# Side-chain requirements of a minibinder for Streptomyces immunity protein 10

The site considered here on immunity protein 10, from Streptomyces, poses a problem of mixed chemistry. Its strands display aliphatic, aromatic and cysteine side chains, while the adjoining helices and loops mix leucines with acidic and polar residues. A binder has to cover nonpolar surface while accommodating groups that are costly to remove from water.

Target sequence: MKFWRKKPQTSDWVIRHVESGESIPGMVFTIYVAESDASEDVRYFDLQCALGEPTAQDVDLELDSYCIVNDAGGVQFGGLDEVTMGPDGLVLSFQDDAVEELELSSHVVTLGIDSAIDVDEVRAGLRKVLSYGNPRKVPQMNL

Starting sequence of the 72-residue minibinder: MKVTKEEIKKVLKEVAKEYGRSIAIVNIEFKDGSELDVQVEVPKDADKEEIAEVAEDIKERLEEVEEENERQ

All structures and binding outcomes described here come from computation, not measurement. Each variant adds one mutation to the running best and is compared with it.

## The binder strands and the face around target Val75 and Phe77

The predicted affinity conferred by mutating binder glutamate 41 to isoleucine far exceeds that of the starting design. Glu41, on the binder's second strand, lies against target Val75, whereas Ile41 reaches both Val75 and Phe77. Elsewhere, binder Ile25 gains contact with target Met27, while binder Ser22 loses a hydrogen bond to target Ser23 and binder Lys44 loses a salt bridge to target Glu19. The gain probably comes from replacing a carboxylate with a hydrocarbon beside a nonpolar patch. Ile41 is carried forward.

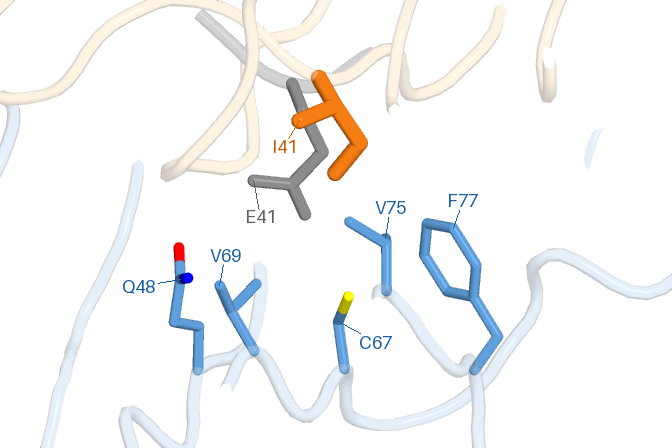
Binder glutamate 41 to isoleucine, with the old side chain in gray, the new one in orange, and target residues including Val69, Val75 and Phe77 in blue. Here and below, any dashes link polar atoms that lie close in one sampled model; the discussion ignores those that don't recur across predictions.

With binder leucine in place of isoleucine 23, the modelled grip on the target is tighter than before. Both residues, on the first strand, contact target Val28, Gln48 and Cys49 and form a backbone hydrogen bond with Gln48. In this model, leucine exchanges contact with target Cys67 for Phe77. Its branch lies farther from the backbone, which may fit this cluster better. Leu23 joins Ile41 in the running best.

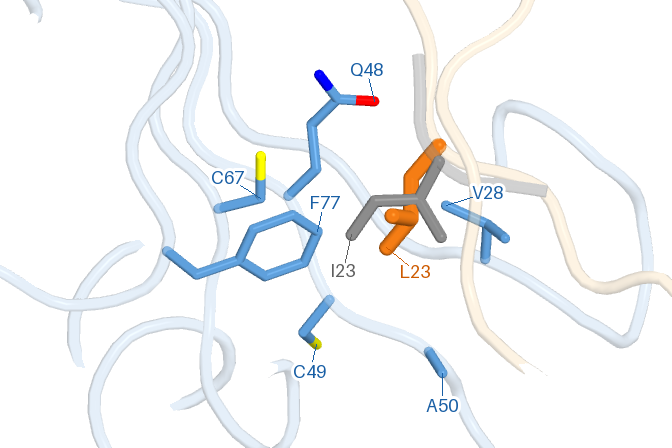
Binder isoleucine 23 to leucine, among target Val28, Gln48, Cys49, Cys67 and Phe77.

For binder alanine 16 to glycine, the prediction is greatly weakened binding. Ala16, in the first helix, rests against target Val75, which glycine only grazes, and binder Val38 also loses contact with target Gln57. Removing the methyl group likely costs both nonpolar contact and helix stability. Ala16 stays.

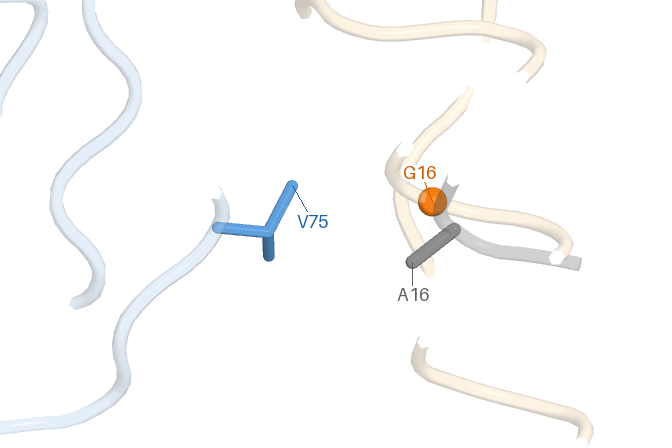
Binder alanine 16 to glycine, beside target Val75.

The computed affinity after mutating binder leucine 23 to alanine trails far behind that of the running best. The backbone hydrogen bond to target Gln48 survives, but the packing against Val28, Gln48, Cys49 and Phe77 disappears, and binder Ile25 separates from target Met27. New contacts from binder Ser22 to target Ser23 and Ile24 do not compensate. Alanine appears too short to fill the space, and Leu23 is kept.

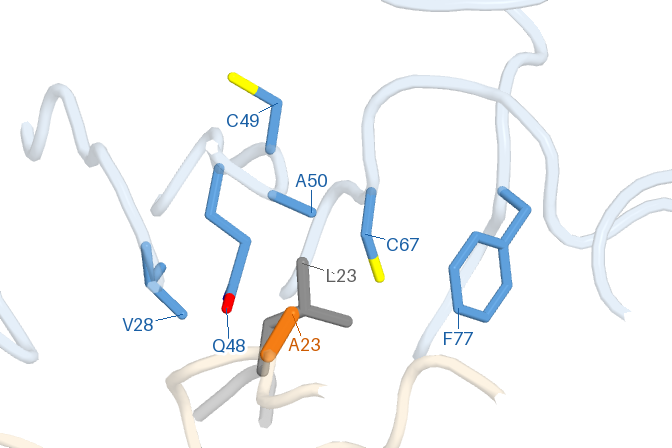
Binder leucine 23 to alanine, with target Val28, Gln48, Cys49 and Phe77.

## The target segment from Thr55 to Leu63

The binder valine 38 to leucine variant has a looser predicted grip than the running best. Val38, on the second strand, sits against target Gln57. Leucine gives up that contact and only brushes target Thr55, Asp58, Leu61 and Leu63. The compact, beta-branched valine may suit both the strand and the available space better, and it is retained.

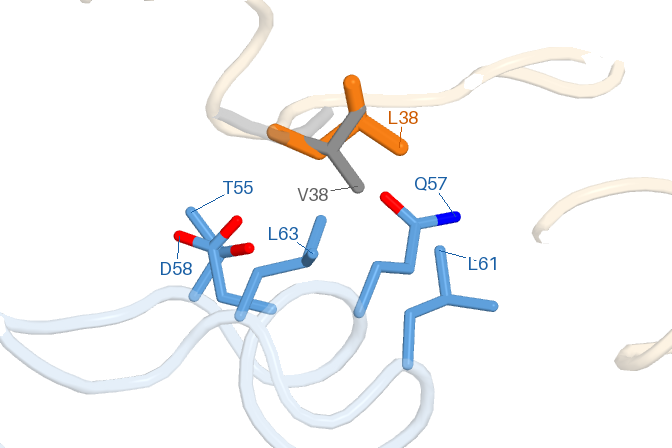
Binder valine 38 to leucine, near target Thr55, Gln57, Asp58, Leu61 and Leu63.

Mutating binder leucine 36 to tyrosine is predicted to weaken binding sharply. Leu36, on the same strand, makes only marginal contact with target Gln57 and Leu61. Tyrosine settles against Gln57, but binder Val38 loses its own contact with that residue. The ring may disturb the way the strand lies on the target, so Leu36 remains.

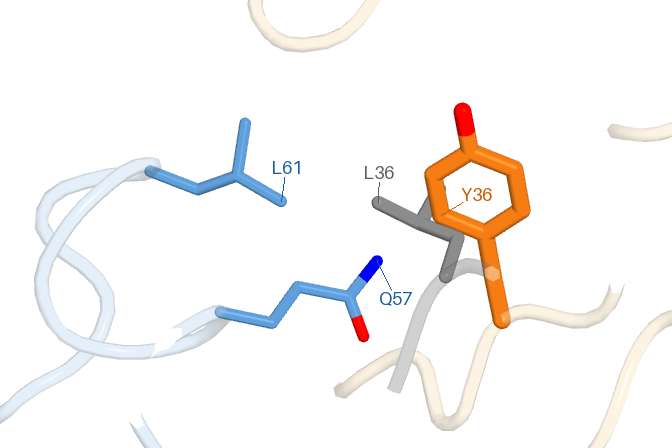
Binder leucine 36 to tyrosine, beside target Gln57 and Leu61.

The affinity expected from mutating binder lysine 9 to leucine trails that of the running best. Lys9, in the first helix, lies along target Leu61 and forms a salt bridge with Glu62. Leucine contacts target Leu61 and Leu63 but cannot pair with the acid, and binder Lys5 loses its hydrogen bond to the backbone of target Asp60. In this background, the polar losses seem to outweigh the added packing. Lys9 stays.

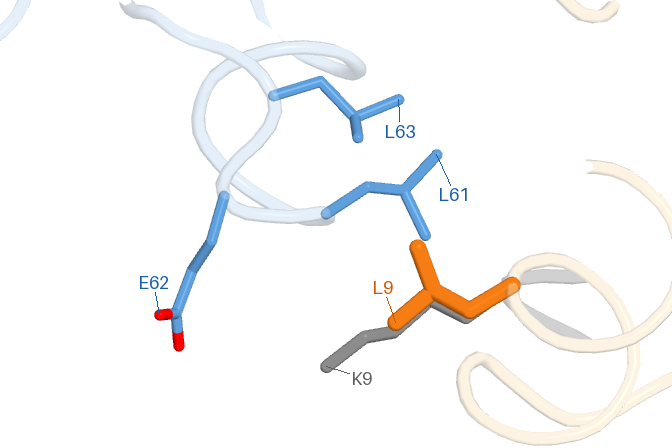
Binder lysine 9 to leucine, with target Leu61, Glu62 and Leu63.

## The first binder strand beside target Met27

The binder isoleucine 25 to proline variant grips the target more tightly in the prediction. Ile25 leans on target Met27, whereas proline merely skims Ile24, Met27 and Val28. Binder Gln39 gains contact with target Ala50 but loses its packing against Asp58 and its hydrogen bond to the Leu63 backbone. The bond from binder Lys5 to target Asp60 also goes. These contacts do not explain the gain, although proline might restrain the backbone in a useful shape. Pro25 is carried forward with Leu23 and Ile41.

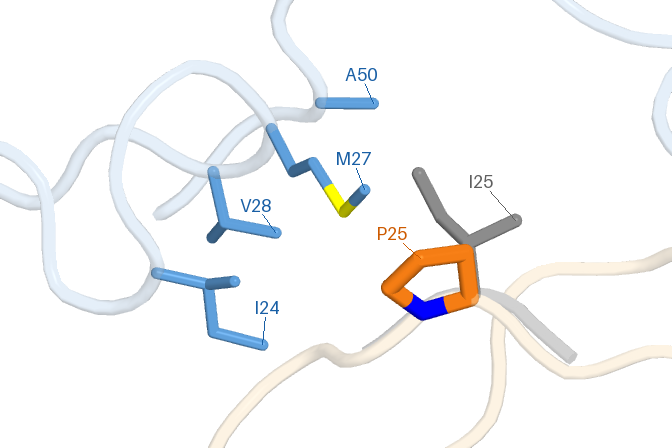
Binder isoleucine 25 to proline, near target Ile24, Met27, Val28 and Ala50.

## Charged positions on the binder helices

For binder lysine 13 to asparagine, predicted binding is essentially unchanged. Lys13, in the first helix, forms a salt bridge with target Glu101, while asparagine makes no lasting contact. Binder Lys17, one turn along, takes up the pairing with Glu101, which may offset the loss. The mutation is not adopted.

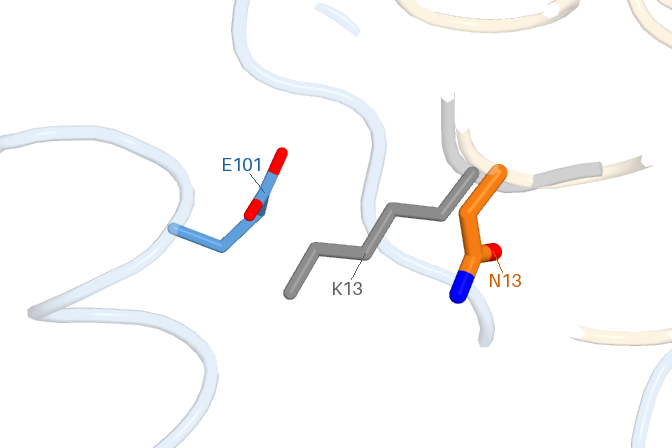
Binder lysine 13 to asparagine, beside target Glu101.

The modelled affinity after mutating binder glutamate 66 to serine roughly equals that of the running best. Neither residue at this second-helix position engages the target consistently, which fits the neutral result. Glu66 stays.

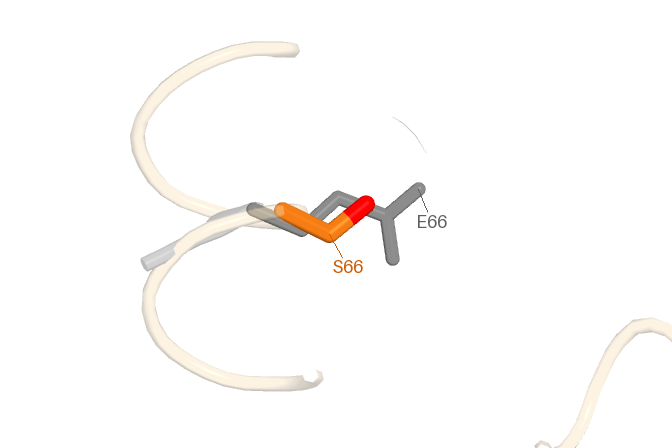
Binder glutamate 66 to serine, with no target residue close enough to be drawn.

## The binder strands across the acidic and nonpolar patches

The binder valine 38 to arginine variant has a far looser computed grip. In the running best, Val38 now nestles against target Gln57, Asp58 and Leu63. Arginine forms a salt bridge with Asp58 and a hydrogen bond to the Leu63 backbone while still touching that residue. However, backbone hydrogen bonds from binder Asp37 to target Thr55 and from binder Gln39 to target Asp58 are lost. The long side chain appears to gain its charge pair by unseating the strand. Val38 is kept.

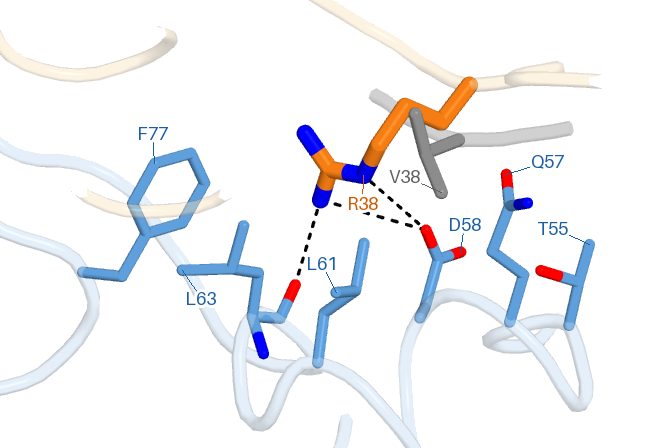
Binder valine 38 to arginine, with target Thr55, Gln57, Asp58 and Leu63.

Mutating binder arginine 21 to valine greatly weakens predicted binding. In the running best, this first-strand arginine lies against target Tyr44, forms a salt bridge with Asp46 and makes a backbone hydrogen bond to Gln48. Valine keeps only the backbone bond, presumably because it lacks both reach and charge. Arg21 stays.

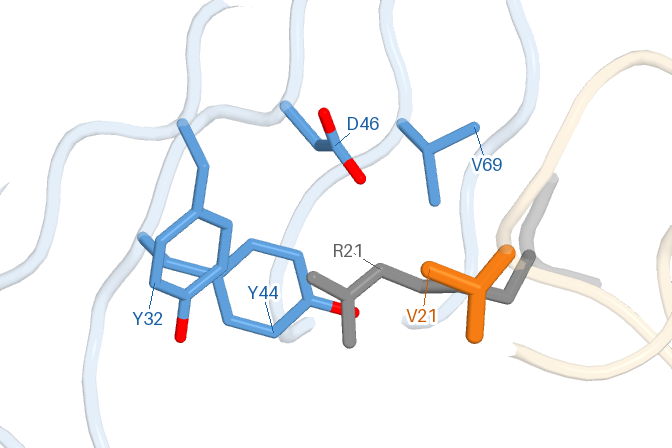
Binder arginine 21 to valine, near target Tyr32, Tyr44, Asp46 and Val69.

The predicted affinity conferred by binder leucine 23 to arginine is about equal to that of the running best. Arginine preserves the contacts that leucine now makes with target Val28, Gln48, Cys49 and Cys67, loses Phe77, and adds hydrogen bonds to the backbones of target Gln48, Leu63 and Ser65. Its aliphatic stem seems to stand in for leucine while its tip finds polar partners. Leu23 is retained.

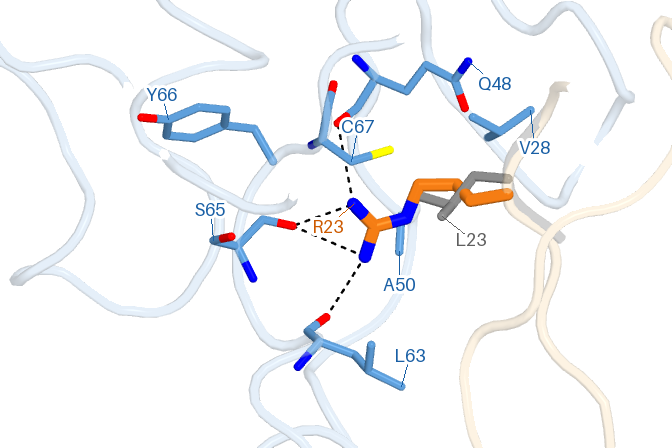
Binder leucine 23 to arginine, among target Val28, Gln48, Leu63, Ser65 and Cys67.

The binder valine 38 to histidine variant is expected to hold the target much more loosely. Histidine touches target Leu61 and Leu63 but gives up valine's contacts with Gln57 and Asp58. Like leucine and arginine, it is larger than valine, lacks a beta branch and loses Gln57, which suggests that shape governs this position. Val38 remains.

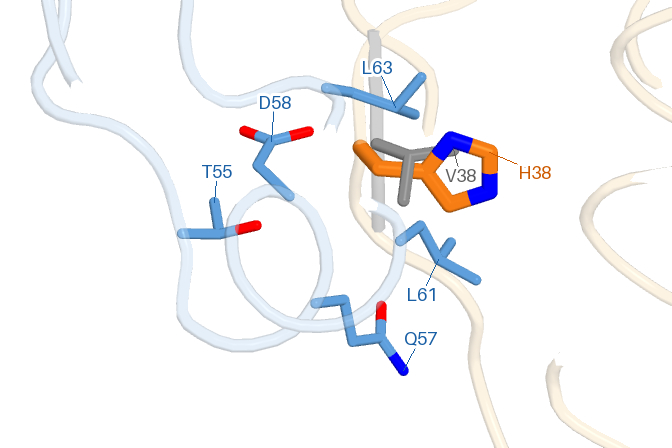
Binder valine 38 to histidine, with target Gln57, Asp58, Leu61 and Leu63.

For binder arginine 21 to phenylalanine, the prediction is weaker binding. The contacts with target Tyr44 and Asp46 vanish, leaving the backbone bond to Gln48, so bulk alone does not appear to replace arginine. The penalty is smaller than with valine, a difference that the contacts at this position do not explain. Arg21 is kept.

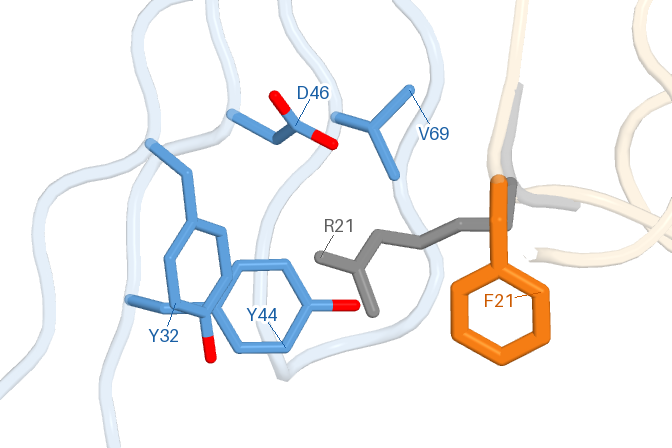
Binder arginine 21 to phenylalanine, near target Tyr32, Tyr44, Asp46 and Val69.

The computed affinity after mutating binder isoleucine 41 to tryptophan falls far below that of the running best. Ile41 here contacts target Val75, while tryptophan spreads over Cys67, Val69, Val75 and Phe77. Despite that coverage and new polar contacts elsewhere, binder Leu23 loses its packing against target Gln48. The indole may crowd the neighboring strand out of position. Ile41 stays.

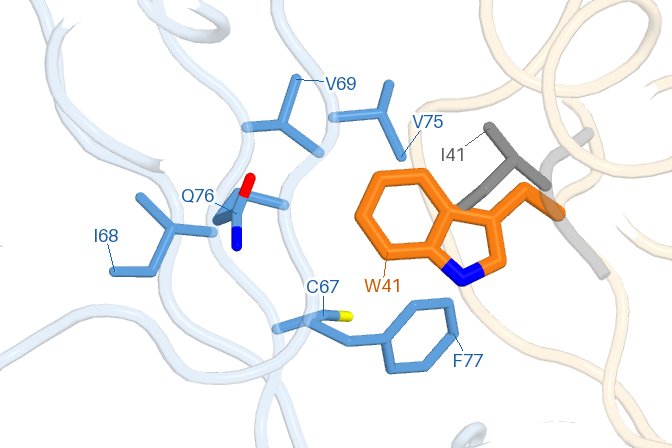
Binder isoleucine 41 to tryptophan, with target Cys67, Val69, Val75 and Phe77.

## The interface around target Gln57 and Leu61

Binder lysine 9 to leucine, now made alongside Pro25, leaves the modelled grip about as tight as before. Leucine keeps the contact with target Leu61 and again loses the salt bridge to Glu62. This time binder Lys5 gains the hydrogen bond to the target Asp60 backbone that it loses in the earlier variant, which may account for the different outcome. Lys9 is retained.

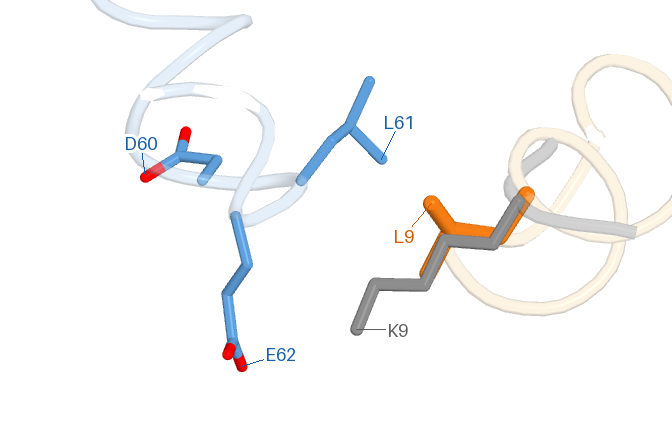
Binder lysine 9 to leucine, beside target Asp60, Leu61 and Glu62.

Mutating binder leucine 36 to glycine is predicted to weaken binding severely. Leucine only grazes target Gln57 and Leu61, and glycine only Gln57, yet the flanking binder residues Glu35 and Asp37 both lose backbone hydrogen bonds to Gln57. Together with the tyrosine result, this suggests that Leu36 holds the strand in position, with glycine too flexible and tyrosine too bulky. Leu36 stays.

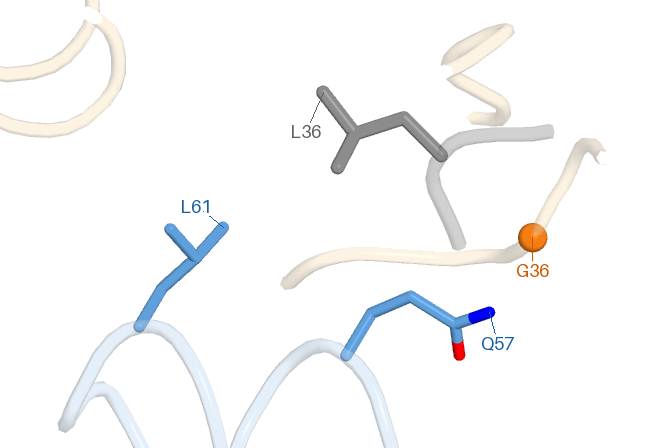
Binder leucine 36 to glycine, beside target Gln57 and Leu61.

## The whole interface

The best design overall combines glutamate 41 to isoleucine, isoleucine 23 to leucine and isoleucine 25 to proline. Its predicted binding is far better than that of the starting design, and its interface is modelled with confidence.

Final sequence: MKVTKEEIKKVLKEVAKEYGRSLAPVNIEFKDGSELDVQVIVPKDADKEEIAEVAEDIKERLEEVEEENERQ

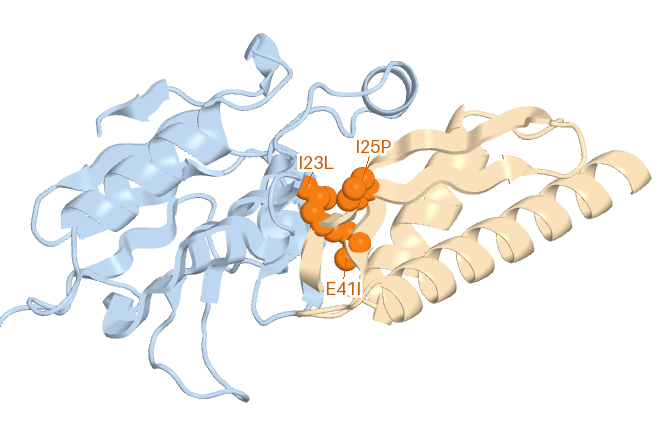
The final complex, with the target in pale blue, the binder in pale orange and the side chains that differ from the start as orange spheres.

The predictions favor a binder whose two strands form backbone hydrogen bonds with target Gln48, Thr55, Gln57 and Asp58. On the nonpolar face, binder position 41 does best with a medium-sized hydrophobic residue such as isoleucine, and position 16 with alanine, both against target Val75. Binder position 23 needs enough length to reach target Val28 and Cys49, which leucine and arginine supply about equally well. Arginine is favored at binder position 21, facing target Tyr44 and Asp46, as are leucine at 36, valine at 38 and, for less clear reasons, proline at 25. Binder Lys13 and Glu66 tolerate the replacements tried, while the value of Lys9 depends on the background.

The predictions disfavor glycine at binder positions 16 and 36, alanine at 23, nonpolar replacements at 21 and glutamate at 41. They also disfavor added bulk at 36, 38 and 41, where a larger side chain can make new contacts yet appears to spoil the fit of the strands.